# Nanobody design against dihydrolipoamide succinyltransferase

The target is the bacterial dihydrolipoamide succinyltransferase component (E2) of the 2-oxoglutarate dehydrogenase complex.

Target sequence: MKIKLKLPRYGMNMEEATIVKWHKQPGDAIKEGDPLYEMETEKVTQVVEAPGDGTMIEILVEEDGIAEVGQAVCVVESA

Starting nanobody, numbered sequentially: QVQLQESGGGLVQAGGSLRLSCTYSGQTFGLYEMGWFRQAPGKERETVATITIRGGTAQYADAVKGRFTISRDNAKDTVYLEMNSLKPEDTAVYYCASLKIDFYRGSEINWGQGTQVTVSS

In silico complex, binder last:
Amino acid sequence: MKIKLKLPRYGMNMEEATIVKWHKQPGDAIKEGDPLYEMETEKVTQVVEAPGDGTMIEILVEEDGIAEVGQAVCVVESA
Amino acid sequence: QVQLQESGGGLVQAGGSLRLSCTYSGQTFGLYEMGWFRQAPGKERETVATITIRGGTAQYADAVKGRFTISRDNAKDTVYLEMNSLKPEDTAVYYCASLKIDFYRGSEINWGQGTQVTVSS
């Protein structure tokens, strides 16, 4: 089943983040807890870990791209 | 959902102190951050202070720095806001808030019912 993963809110004042690095590329296997991407907010750079097992299908927000909280940033296929 | 219960509001004279408490319960898996917000009549709700649950990292609005302290007691599932040197402009309804990390539905802030703080001259 394909699922869009959305940019989560990592702080009550967070509205958006820049994705600075993808740790998974289309075709890569994903295990829960794997680093998925790094994002930079006004305050910190945060590693976002995968919430479950699956496969990376598509990156929707490229490196250096800005995403809003709740915006889909990638598509994964869950087990 | 996380359930929030606020307490400690009331009437206080300028220069006085109050401590607000917020106890959280229910579905707390993934709880990331707690906070206090306030809304004065005719104004937008604004951030007062936030604290991360695991790391205890606090942040404050400029208007309250040096006067207010947010803290947590993870053993009691409670977050506090100690308010000192209170001013009439601190008068507002104060809301406890919680934030869980959610990759599927987007993360929304969950609000308490609010407690009135009134600072008189």

All structures and binding effects here are plausible predictions, and none has been measured.

## CDR1 beside the target's M12

Problem: The nanobody's M34, in CDR1, only grazes the target's M12. What does M34->V do?

Solution: The mutant ties with the starting design in silico, so M34 stays. Valine makes the same marginal contact, suggesting that neither side chain contributes much.

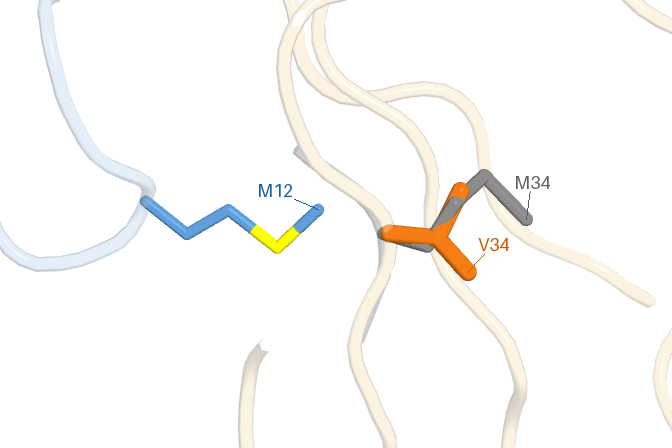
M34->V beside the target's M12, with the old side chain gray, the new one orange and target residues blue. Here and below, any dashes link polar atoms that lie close in one sampled model; the description keeps to bonds found in a majority of the models.

## CDR3 along the target's strands and loop

Problem: I101 rests against the target's P8 and Y10. How does I101->N fare?

Solution: It heavily underperforms the starting design in silico, and no reliable pose emerges. A polar amide is probably a poor substitute for hydrocarbon against these two rings.

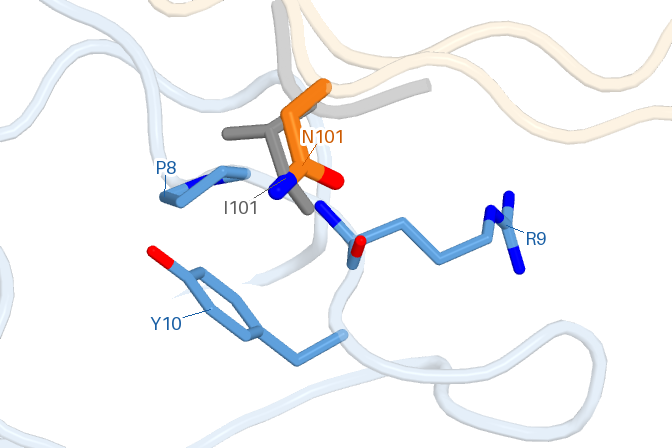
I101->N near the target's P8, R9 and Y10.

Problem: F103 forms a backbone-to-backbone hydrogen bond with the target's K6 and packs against its P8, V48 and P51. What comes of F103->Y?

Solution: The two are about level in silico, and F103 remains. Tyrosine keeps those contacts and adds a hydrogen bond to the target's Y10, which may only repay the cost of taking its hydroxyl out of water.

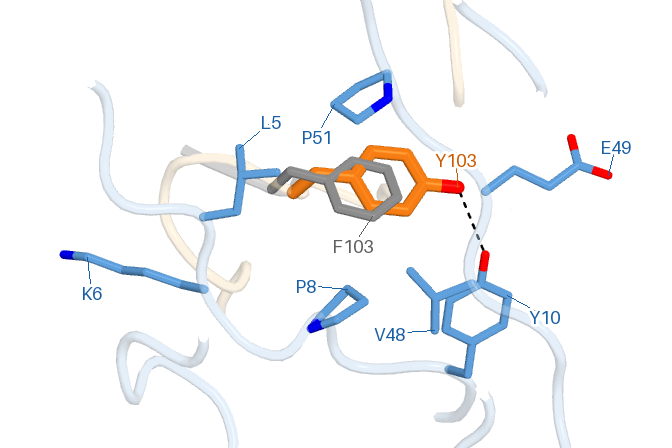
F103->Y among the target's K6, P8, Y10, V48 and P51.

Problem: Y104 lies on the target's I3, L5 and P51. What happens with Y104->Q?

Solution: The mutant underperforms the starting design in silico and has no dependable pose. Glutamine likely cannot cover this nonpolar patch as the ring does.

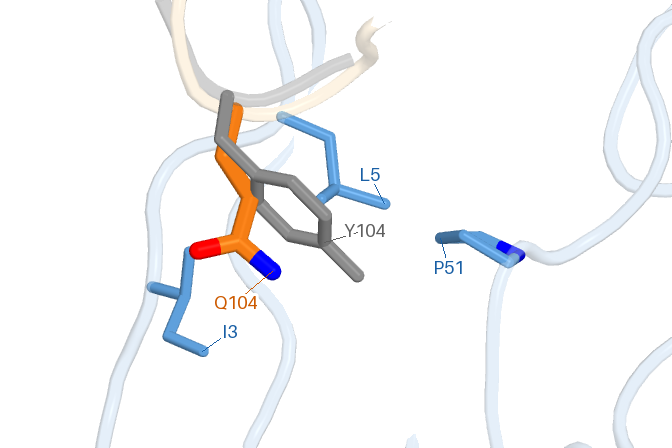
Y104->Q by the target's I3, L5 and P51.

Problem: L99 sits against the target's R9, G11 and M12. How does L99->Y compare?

Solution: It outperforms the starting design in silico and becomes the current lead. Tyrosine retains the packing and adds a hydrogen bond to the backbone of the target's G11. Glycine leaves its backbone accessible, which may suit a ring with a polar tip.

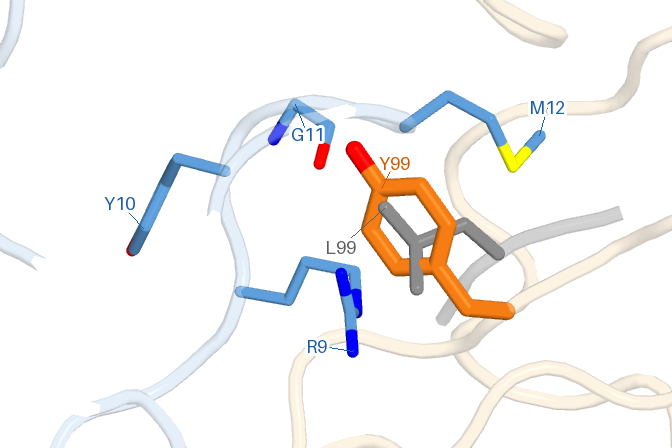
L99->Y alongside the target's R9, Y10, G11 and M12.

Problem: F103 pairs with the target's K6 backbone and contacts its P8, V48 and P51. With Y99 in place, what does F103->H do?

Solution: In silico, this mutant outperforms the current lead and replaces it. Histidine keeps the bond to the target's K6 and the contact with its P51, but loses the other packing. A smaller, more polar ring may sit more comfortably here, though the contacts alone do not explain the gain.

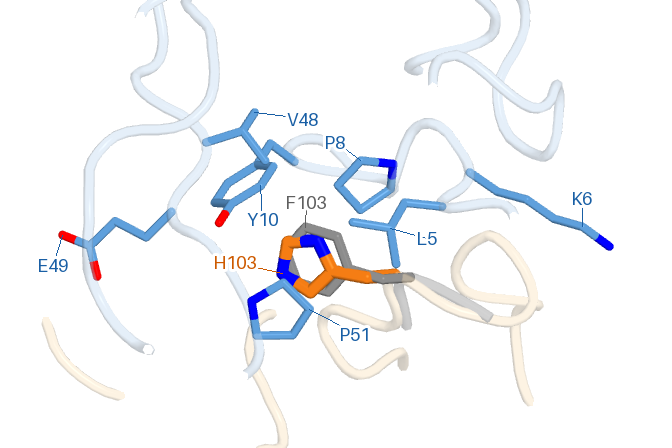
F103->H among the target's K6, P8, V48 and P51.

Problem: R105 just brushes the target's K6. What is the effect of R105->H?

Solution: The mutant roughly matches the current lead in silico and is not kept. Histidine is equally peripheral, so arginine's charge seems to matter little.

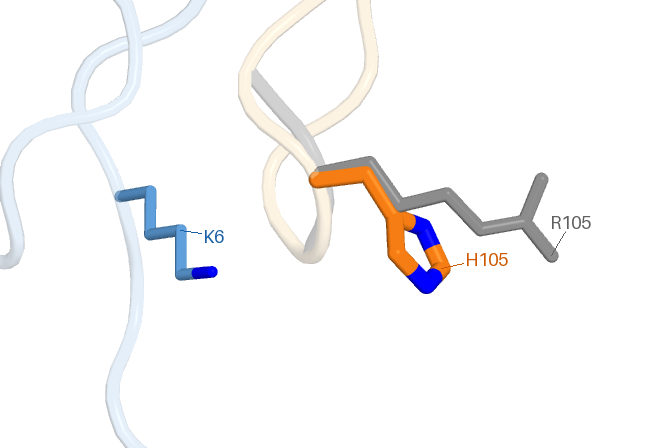
R105->H near the target's K6.

Problem: Y99 packs against the target's R9, G11 and M12 and hydrogen-bonds to the G11 backbone. What follows from Y99->W?

Solution: Tryptophan underperforms the current lead by a wide margin in silico, without a convincing pose. It lacks the hydroxyl, and its double ring may be too broad for a space that accepts leucine and tyrosine.

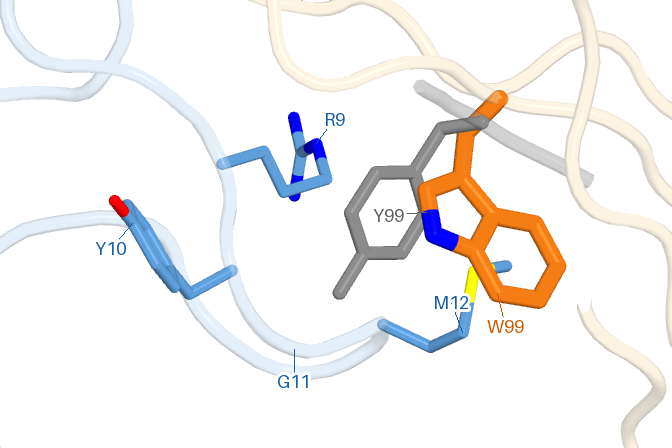
Y99->W alongside the target's R9, Y10, G11 and M12.

## Glancing contacts and packed side chains

Problem: G35, in CDR1, lightly contacts the target's M12. How does G35->L turn out?

Solution: It falls far behind the current lead in silico, and its placement is uncertain. Leucine may fill space that the target's methionine needs, or disturb the nanobody's fold.

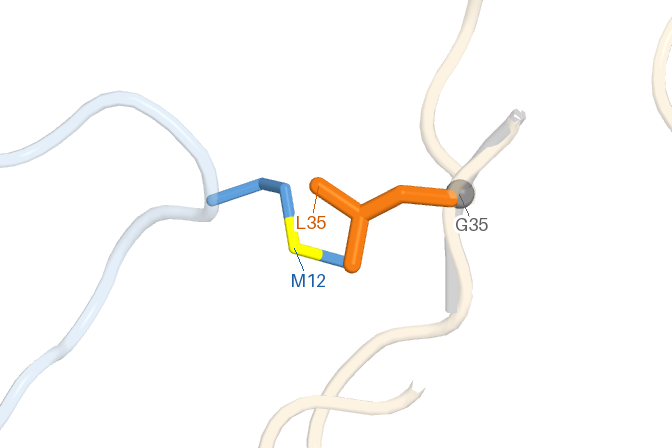
G35->L laid onto the earlier design's pose, beside the target's M12.

Problem: D102, in CDR3, hardly reaches the target's P8. What does D102->Q bring?

Solution: In silico the mutant badly underperforms the current lead, with no trustworthy pose. So faint a contact cannot explain this, but aspartate may help shape CDR3.

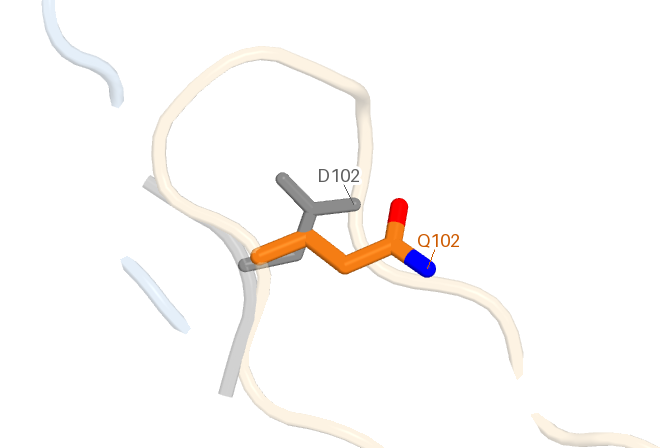
D102->Q, with no target residue close enough to be drawn.

Problem: G106 skims the target's K6, L7, P8, R9, V69 and G70. What happens with G106->W?

Solution: The model cannot place this mutant reliably, and it greatly underperforms the current lead in silico. With so many target residues nearby, there is probably no room for the rings.

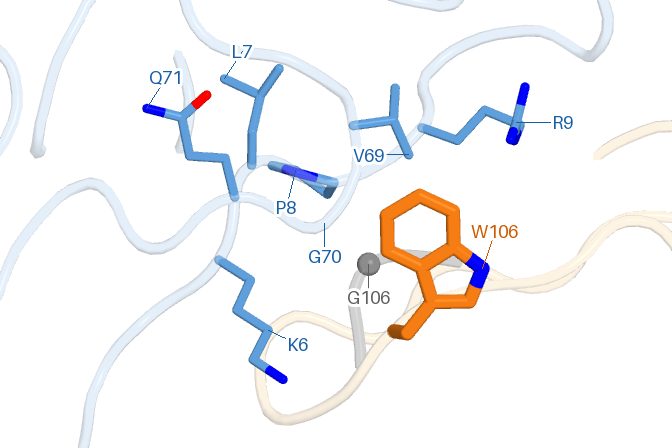
G106->W amid the target's K6 to R9, V69 and G70.

Problem: In the current lead, I109 nestles against the target's R9 and M12. How does I109->Y do?

Solution: It sharply underperforms in silico. Tyrosine only grazes the target's R9, while the nanobody's A97 loses contact with the target's M12 and its S107 loses a hydrogen bond to the target's R9 backbone. The larger ring seems to unsettle its neighbors.

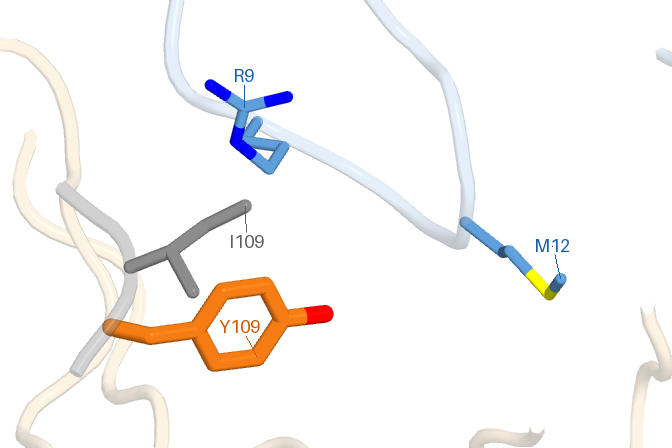
I109->Y by the target's R9 and M12.

Problem: H103 bonds to the target's K6 backbone and leans on its P51. What is the result of H103->Y?

Solution: Tyrosine strongly underperforms the current lead in silico. Yet it keeps both contacts, packs against the target's P8 and V48, and hydrogen-bonds to its Y10. The contacts do not explain the drop, but its direction fits the earlier mutants, where tyrosine matches phenylalanine and histidine beats phenylalanine.

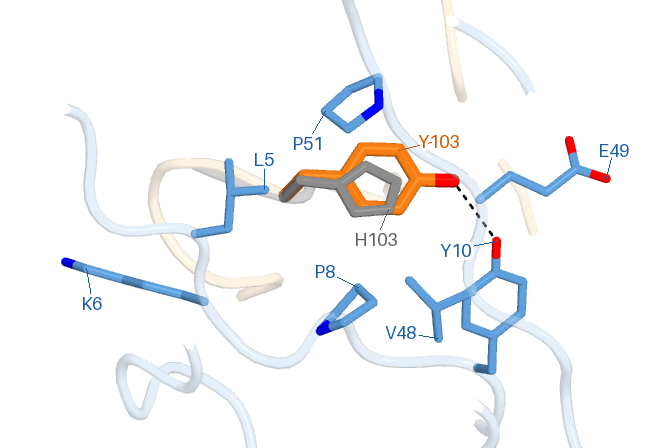
H103->Y among the target's K6, P8, Y10, V48 and P51.

Problem: Y104 covers the target's I3, L5 and P51. What about Y104->W?

Solution: This mutant underperforms the current lead by a long way in silico and yields no credible pose. Taken with the glutamine result, this suggests the patch needs a ring of about tyrosine's size.

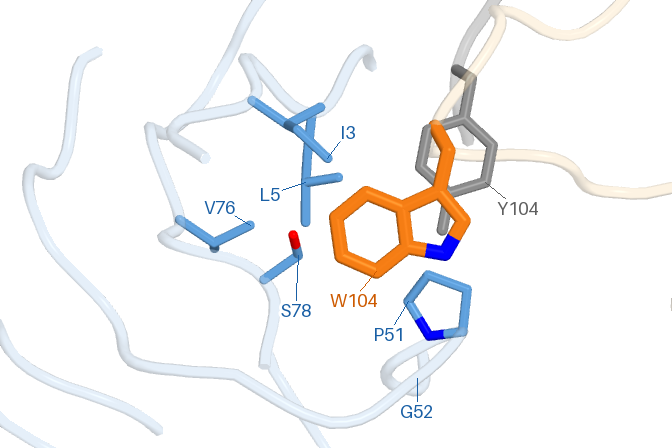
Y104->W by the target's I3, L5 and P51.

## Around the target's P8 to M12

Problem: S107 packs against the target's R9 and forms two hydrogen bonds with it, one from its own backbone and one to the arginine's backbone. What does S107->G do?

Solution: Glycine outperforms serine in silico, giving a new current lead. Only the bond from its own backbone survives, and the nanobody's I101 loses contact with the target's P8. However, the nanobody's G106 gains a backbone-to-backbone bond with the target's R9, perhaps because a more flexible loop can settle closer.

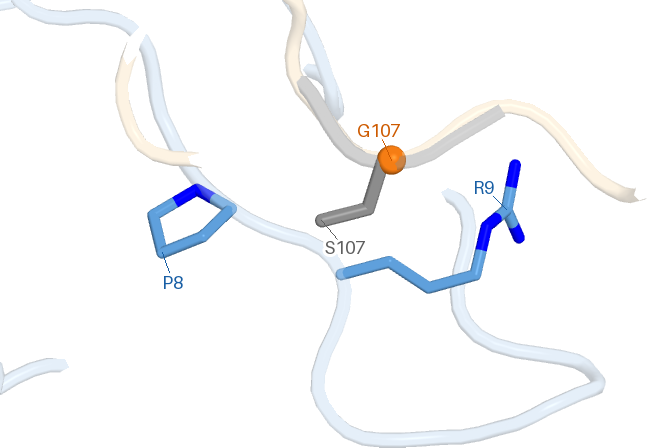
S107->G next to the target's P8 and R9.

Problem: G107 hydrogen-bonds through its backbone to the target's R9. How does G107->Y compare?

Solution: The mutant steeply underperforms the current lead in silico, and its pose is unresolved. A position that accepts serine and prefers glycine probably lacks space for a ring.

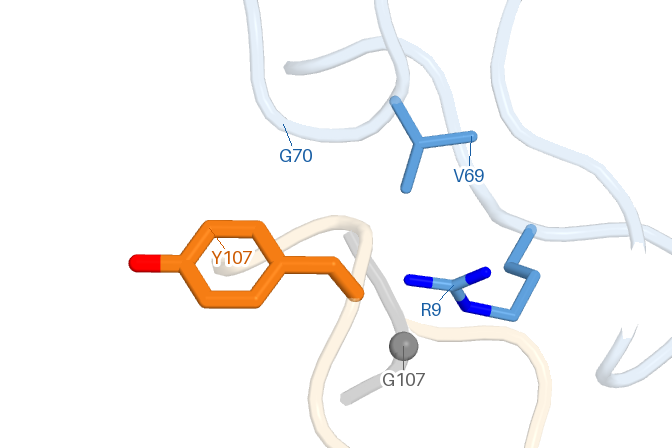
G107->Y near the target's R9, V69 and G70.

Problem: E33, in CDR1, packs against the target's M12 and hydrogen-bonds to its backbone. What comes of E33->Q?

Solution: In silico, glutamine underperforms the current lead by a large margin. Both contacts persist, and the nanobody's I101 even regains the target's P8, so the contacts offer no explanation. A charged carboxylate may simply accept the backbone hydrogen bond better than a neutral amide does.

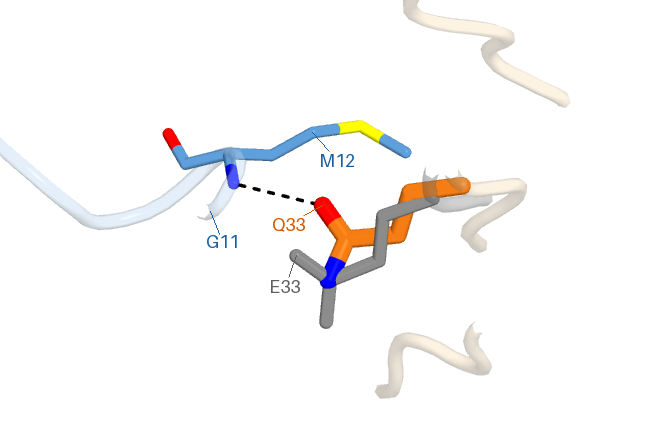
E33->Q beside the target's G11 and M12.

Problem: D102 makes only a faint contact with the target's P8. What happens with D102->E?

Solution: This change severely underperforms the current lead in silico and leaves no reliable pose. Glutamate keeps the charge yet fares poorly, like glutamine, so aspartate's shorter reach may be what the loop needs.

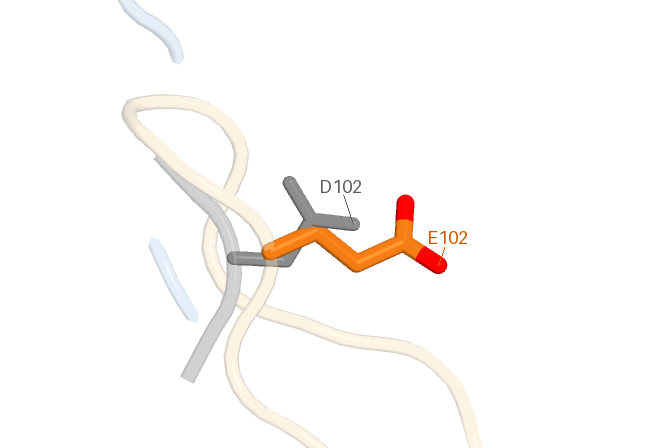
D102->E laid onto the earlier design's pose, with no target residue close enough to be drawn.

## What this target wants from a binder

The best design carries L99->Y/F103->H/S107->G. It far outperforms the starting nanobody in silico, and its interface is predicted with confidence.

Final sequence: QVQLQESGGGLVQAGGSLRLSCTYSGQTFGLYEMGWFRQAPGKERETVATITIRGGTAQYADAVKGRFTISRDNAKDTVYLEMNSLKPEDTAVYYCASYKIDHYRGGEINWGQGTQVTVSS

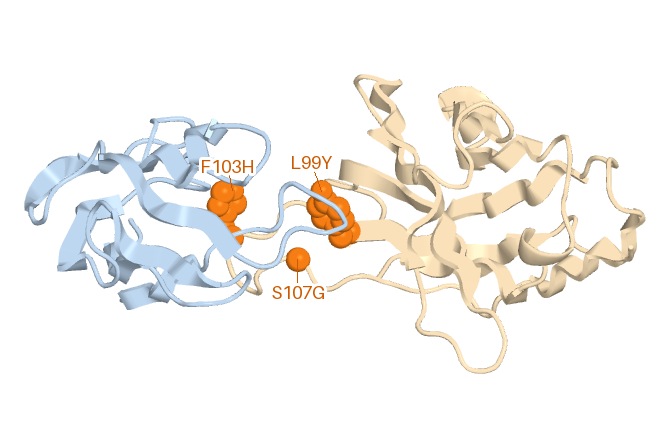
The final complex, with the target pale blue, the nanobody pale orange and the side chains that differ from the start as orange spheres.

The predictions favor a nanobody that surrounds the target's M12, using E33, F37, T50, Y99 and I109. Glutamate is preferred at 33, tyrosine at 99 for its bond to the target's G11 backbone, and a compact hydrophobic side chain at 109. Nearby, the nanobody's T47 hydrogen-bonds to the target's N13, while its Y32, Y99 and I101 pack against the target's Y10.

Along the rest of CDR3, the predictions favor a nonpolar residue at 101, aspartate at 102, histidine at 103 with its backbone paired to the target's K6, and tyrosine at 104 over the target's I3, L5 and P51. Glycines at 106 and 107 hold the target's R9 through backbone hydrogen bonds. Nanobody positions 34 and 105 tolerate the changes tried.

The predictions disfavor extra bulk at nanobody positions 35, 106, 107 and 109, tryptophan at 99 or 104, amides at 33, 101 or 104, and a longer side chain at 102. On this surface they seem to reward close backbone pairing and well-sized side chains more than added contacts.